Student: What is the target?

Tutor: A response regulator receiver protein from Nitratidesulfovibrio, possibly just one domain of it. The binder is an antibody Fv with a heavy chain (HC) and a light chain (LC).

Student: Here is the target sequence: MRALIVEDDALSARVLHLTLNTHFDTVCTDDAERSFSAYMQALDGDAPFDVVLLDLMLPGESGLTVLERIRTVETERGLTRVPVLVTTAVTDINIALRAFEQGHIAAYLVKPLDFDRLLAELRTLGLIQAA

And the starting antibody: VH: EVQLQESGPSLVKPSQTLSLTCSVTGDSVSNAQWSWIRKFPGNKLEYMGYILPEGNTYYHPSLKSRISITRDTSKNQYYLQLNSVTTEDTATYYCARQLSGYWGQGTSVTVSS VL: DIVLTQSPATLSVTPGDSVSLSCRASQSILEKLHWYQQKSHESPRLLIKYATKLQSGIPSRFSGSGSGTDFTLSINSVETEDFGMYFCQQEFGRIWTFGGGTKLEIK

Where is the site?

Tutor: It spans the target's N-terminal Met1 and Arg2, the stretch from Asn21 to Val27, the region from Gln41 to Asp50, and the tail from Gly126 to Gln129. Antibody residues always carry HC or LC here and are numbered sequentially along each chain; the others are the target's. Every structure and effect on binding comes from a computer prediction, not a measurement.

Student: Does LC F92Y make a better or a worse predicted binder?

Tutor: A better one. In CDR-L3, LC Phe92 rests against Met1. Tyrosine keeps that contact and adds a hydrogen bond to the Gly126 backbone, so its hydroxyl is the likely source of the gain. This becomes the parent sequence.

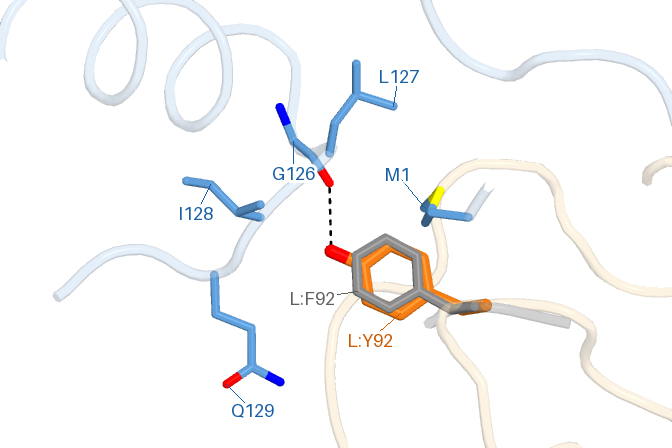
LC F92Y beside Met1 and Gly126 to Gln129, with the old side chain gray, the new one orange and the target's residues blue. These views use one predicted model apiece and draw its polar contacts as dashes; the discussion ignores those that don't recur across predictions.

Student: Is HC L52F/HC Y58R/LC L30S/LC Y92F predicted to enhance affinity, reduce it or be neutral?

Tutor: To reduce it sharply, with no reliable placement on the target. In the parent, HC Leu52 and HC Tyr58 of CDR-H2 lie against Asp25, the tyrosine hydrogen-bonding to it, while LC Leu30 of CDR-L1 covers Gly126. The design alters all of these and removes the new hydroxyl, so the blame cannot be divided.

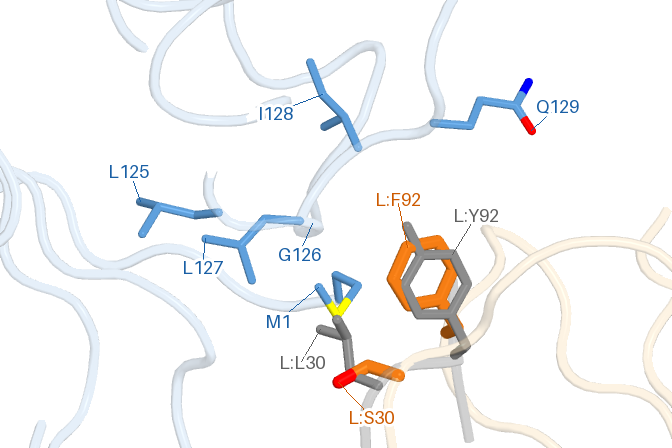
LC Y92F and LC L30S near Met1 and Leu125 to Gln129.

Student: Does HC Y58L/HC S100R/LC L30F/LC R94G compromise predicted binding?

Tutor: Yes, severely; no dependable complex emerges. LC Arg94 in CDR-L3 forms a salt bridge with Asp25 and hydrogen bonds to the Asn21 and Phe24 backbones, which glycine has no side chain to do. That is a plausible cause, but the HC Tyr58 hydroxyl also goes, and bulk is added near Asp46 and Gly126.

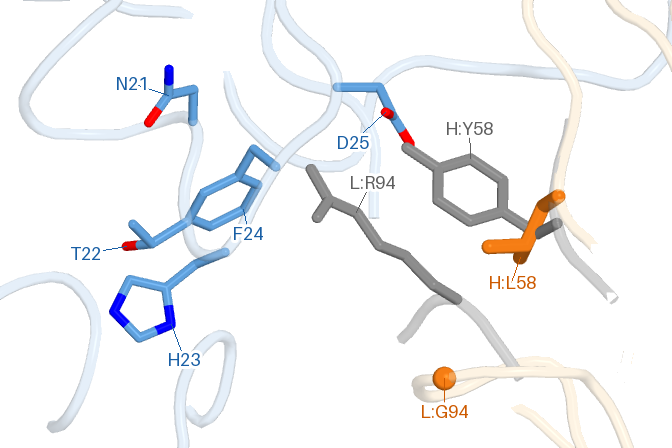
LC R94G and HC Y58L, laid onto the parent's pose, with Asn21 to Asp25.

Student: Is modelled binding preserved, improved or reduced after HC S30N/LC K32W?

Tutor: Greatly reduced, and the docking becomes uncertain. HC Ser30 only grazes Gln41, whereas LC Lys32 lies along Met1 and pairs with Asp50. Trading that positive charge for a bulky neutral ring is the likelier problem, though neither mutation is tested alone.

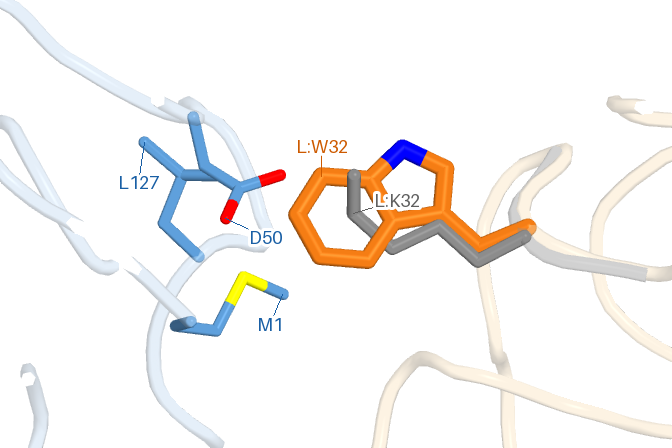
LC K32W, laid onto the parent's pose, with Met1, Asp50 and Leu127.

Student: Is HC E54S/HC R97W/LC L30I/LC Y50K worth synthesizing for tighter binding?

Tutor: No, it is predicted to bind far worse, without a trustworthy pose. HC Glu54 pairs with Arg2 and touches Val27, and HC Arg97 in CDR-H3 pairs with Asp46 and hydrogen-bonds to the Asp44 backbone. Both charges vanish, which may matter more than the LC mutations near Gly126 and Pro48.

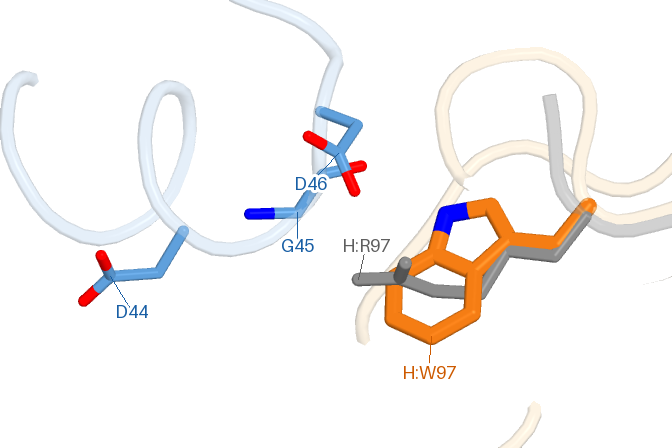
HC R97W, laid onto the parent's pose, with Asp44, Gly45 and Asp46.

Student: Would LC Y92Q give a better or a worse binder?

Tutor: A far worse one in the prediction, with no settled position. Glutamine can still donate hydrogen bonds, but it lacks the ring that LC Tyr92 sets against Met1. Since phenylalanine also supports a complex, the aromatic ring seems to be the foundation and the hydroxyl a bonus.

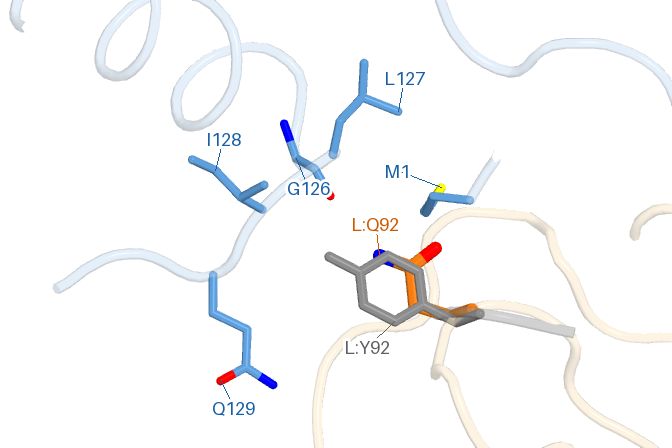
LC Y92Q, laid onto the parent's pose, with Met1 and Gly126 to Gln129.

Student: How would you classify HC L52F/HC Y58H?

Tutor: As neutral for predicted affinity. HC His58 keeps the contact and hydrogen bond with Asp25, and HC Phe52 reaches Arg2 as well as Asp25. Elsewhere, HC Pro53 gains contacts with Gln41 and Ala47, while LC Arg94 loses its bond to Phe24. The changes apparently balance, and the parent sequence stays.

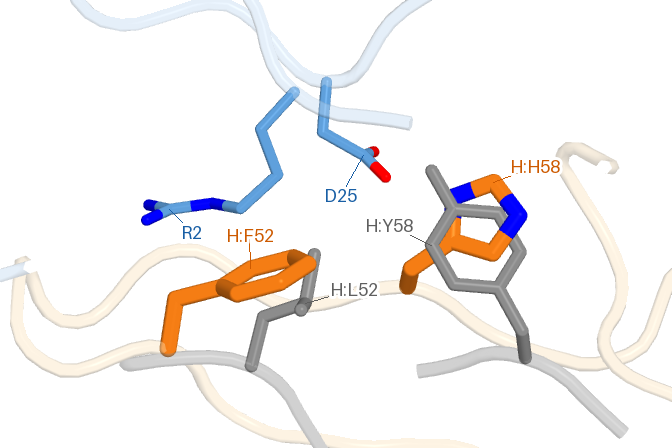
HC L52F and HC Y58H beside Arg2 and Asp25.

Student: Does HC A32S/HC Q33L/HC Q98L/LC L30I compromise binding?

Tutor: Yes, it is predicted to be much weaker, and its placement is unreliable. In CDR-H1, HC Ala32 sits against Gly45 and HC Gln33 against Ala47, while HC Gln98 brushes Asp46. Three mutations thus face one loop, and another alters the Gly126 contact. None can be singled out.

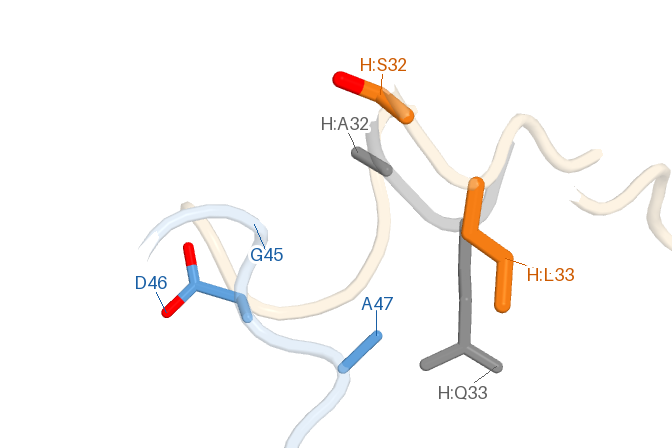
HC Q33L and HC A32S, laid onto the parent's pose, with Gly45, Asp46 and Ala47.

Student: What happens to predicted binding with HC N31S/HC Q98G?

Tutor: It improves. Before and after, HC position 31 only skims Gln41 and Gly45, and HC position 98 skims Asp46. Their neighbors change more: the HC Gln33 backbone now hydrogen-bonds to that of Gly45, and the HC Ser100 backbone to Asp46. HC Pro53 replaces HC Gln33 against Ala47, and a salt bridge from LC Lys49 to Asp46 drops out. Smaller residues may let the loops settle closer. Both mutations enter the parent sequence.

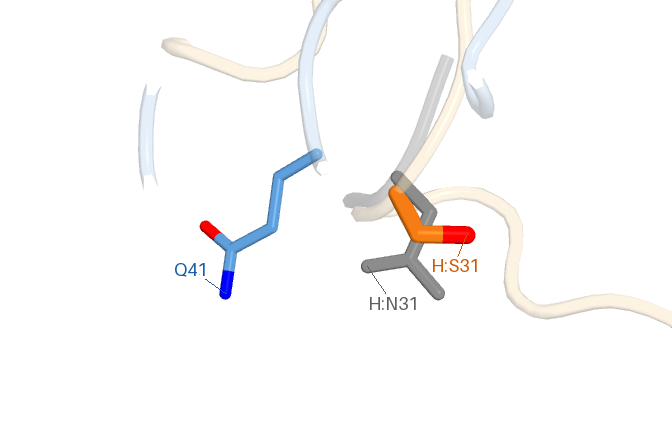
HC N31S near Gln41.

Student: Is HC R97Y worth making?

Tutor: No, the expected binding is far worse, with no convincing pose. Tyrosine cannot replace the salt bridge from HC Arg97 to Asp46, and may not reach the Asp44 backbone. Tryptophan here also belongs to a much weaker design, so this acidic loop appears to prefer a flexible, positive side chain to a ring.

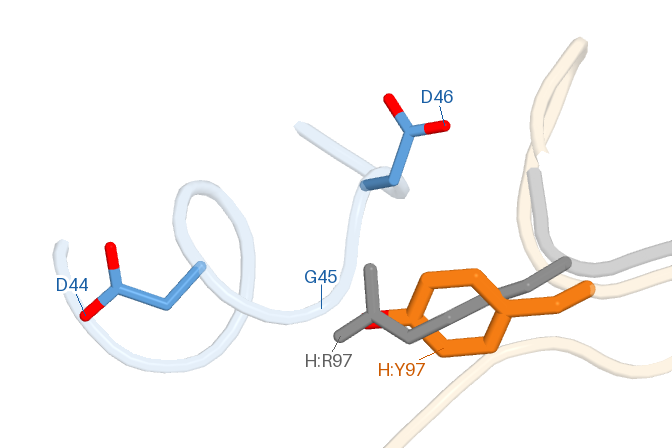
HC R97Y, laid onto the parent's pose, with Asp44, Gly45 and Asp46.

Student: Does HC G98T make it better or worse?

Tutor: Much worse, by prediction. Threonine makes only glancing contact with Gly45 and Asp46, yet HC Ala32 and HC Gln33 lose their hold on Gly45, and HC Pro53 leaves Ala47. HC Tyr50 gains a bond to Asp25, but LC Glu91 comes near the like-charged Asp50. Glutamine is tolerated here, so branching close to the backbone may matter more than size.

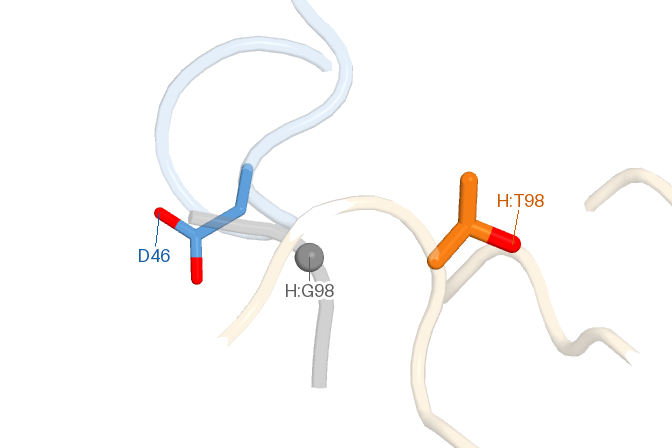
HC G98T beside Asp46.

Student: Is HC Q33L/HC L52A/LC E91T/LC I95V enhancing, reducing or neutral?

Tutor: Affinity-enhancing, as modelled. HC Leu33 keeps the backbone bond to Gly45 and adds a nonpolar contact with Ala47. HC Ala52 largely withdraws from Arg2 and Asp25. HC Tyr50 takes over from HC Tyr58 in bonding to Asp25, and HC Asn56 bonds to the Thr26 backbone. LC Thr91 just brushes Met1 and may ease repulsion with Asp50, while LC position 95 stays out of steady contact. The credit is shared, and all four are carried forward.

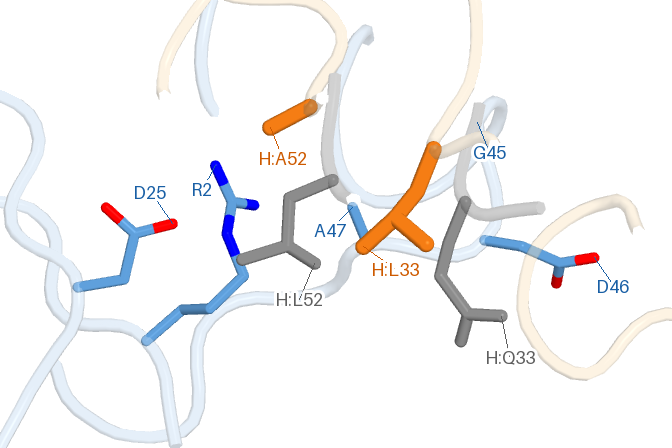
HC Q33L and HC L52A with Arg2, Asp25 and Gly45 to Ala47.

Student: Does HC Y50F/LC L30F compromise predicted binding?

Tutor: Yes, heavily, leaving no credible pose. HC Phe50 lacks the hydroxyl for bonding to Asp25, and LC Phe30 puts a larger ring where leucine meets Gly126. Either could be responsible.

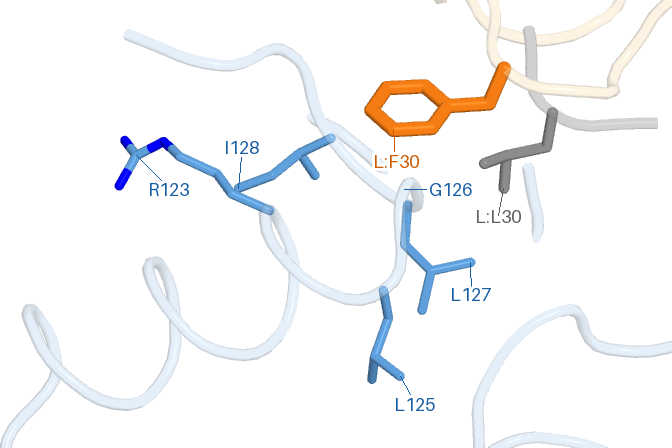
LC L30F near Arg123 and Leu125 to Ile128.

Student: Is binding preserved, improved or reduced with HC L33K/LC Y92F?

Tutor: Strongly reduced in the prediction. HC Lys33 keeps the Gly45 and Ala47 contacts. LC Phe92 still touches Met1, Gly126 and Leu127, but loses the tyrosine's hydrogen bonds to Gln129 and to the backbone from Gly126 to Ile128. LC Gly93 also loses its backbone bond to Met1. The missing hydroxyl is the likely cause, consistent with LC F92Y, though the lysine may contribute.

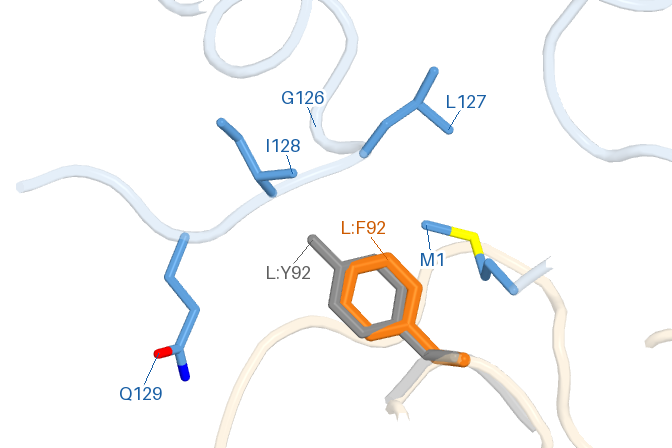
LC Y92F with Met1 and Gly126 to Gln129.

Student: Is LC Q55L worth synthesizing?

Tutor: Probably not; predicted binding looks unchanged. Neither residue at this CDR-L2 position steadily touches the target. The salt bridge from LC Lys49 to Asp46, which has returned in the current parent, disappears at no evident cost. LC Gln55 stays.

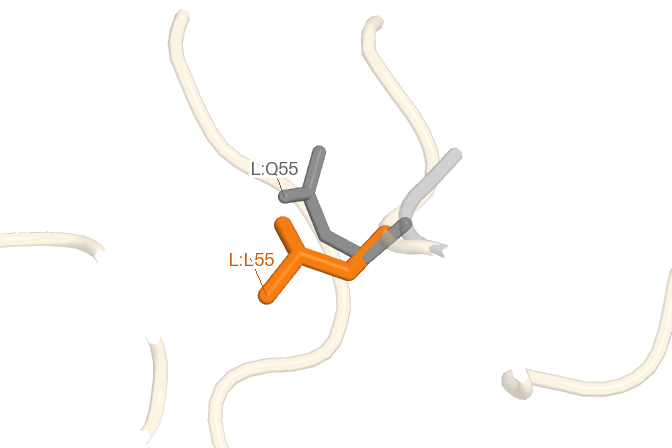
LC Q55L, with no target residue close enough to draw.

Student: Does HC Y50T/LC Y92R give a better or a worse binder?

Tutor: A far worse predicted binder, in a different pose. HC Thr50 now touches the target's Ile93, and the LC Arg92 backbone bonds to its Asn94. Removing both tyrosines probably releases the original site at Asp25 and at Met1 and the tail.

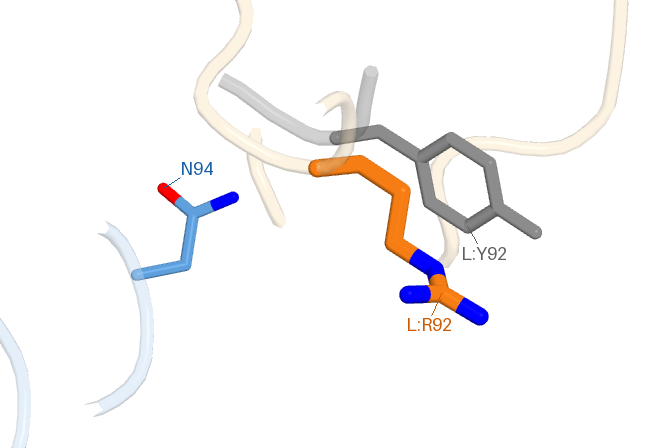
LC Y92R near the target's Asn94, with the parent laid onto the variant's pose.

Student: How would you classify HC Y58N?

Tutor: As affinity-enhancing in the prediction, so it is kept. By now HC Tyr58 has no steady target contact, and neither does asparagine. LC Arg94 gains a hydrogen bond to Asn21, but the contacts do not explain how the mutation brings that about.

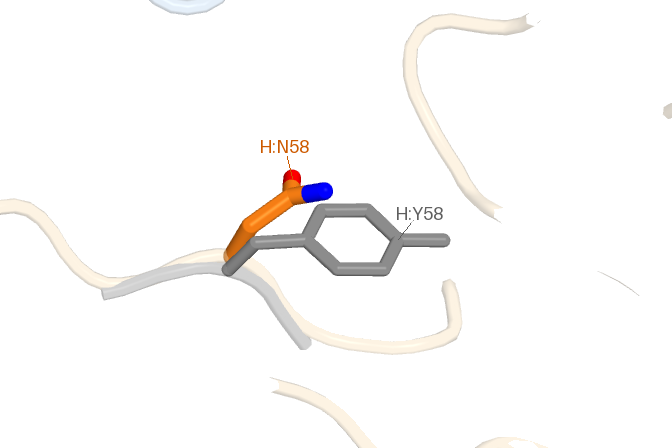
HC Y58N, with no target residue close enough to draw.

Student: Which design is best overall?

Tutor: That last one, with HC N31S/HC Q33L/HC L52A/HC Y58N/HC Q98G/LC E91T/LC F92Y/LC I95V. It is predicted to bind far better than the start, with a confidently modelled interface.

Its sequence is: VH: EVQLQESGPSLVKPSQTLSLTCSVTGDSVSSALWSWIRKFPGNKLEYMGYIAPEGNTNYHPSLKSRISITRDTSKNQYYLQLNSVTTEDTATYYCARGLSGYWGQGTSVTVSS VL: DIVLTQSPATLSVTPGDSVSLSCRASQSILEKLHWYQQKSHESPRLLIKYATKLQSGIPSRFSGSGSGTDFTLSINSVETEDFGMYFCQQTYGRVWTFGGGTKLEIK

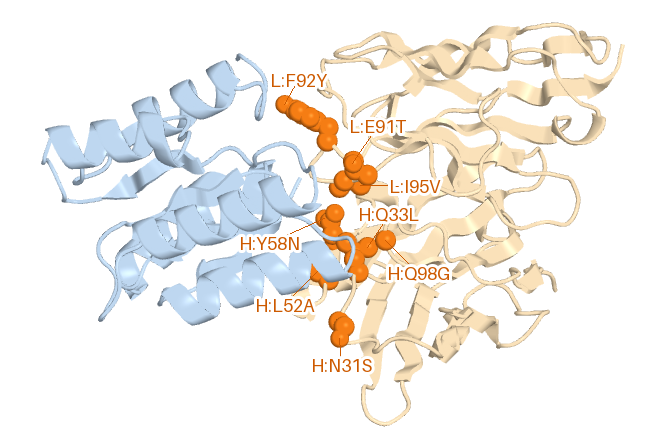
The final complex, with the target pale blue, the binder pale orange and the side chains that differ from the start as orange spheres.

Student: So what does this target want from a binder?

Tutor: The predictions favor tyrosine at LC 92, with a ring for Met1 and a hydroxyl for the tail. At the acidic loop they favor arginine at HC 97, reaching the Asp44 backbone, and glycine at HC 98, with small HC Ala32 and nonpolar HC Leu33 against Gly45 and Ala47.

The best design also offers hydrogen bonds to Asp25 from HC Tyr50 and HC Asn56, opposite charges to Arg2 and Asp50 from HC Glu54 and LC Lys32, LC Arg94 along Asn21 to Asp25, and LC Leu30 over Gly126. The evidence for these is weaker, as none is mutated alone. HC positions 52 and 58 are more accommodating.

The predictions argue against replacing LC Tyr92, putting a ring at HC 97 or threonine at HC 98, and stripping away several polar contacts at once.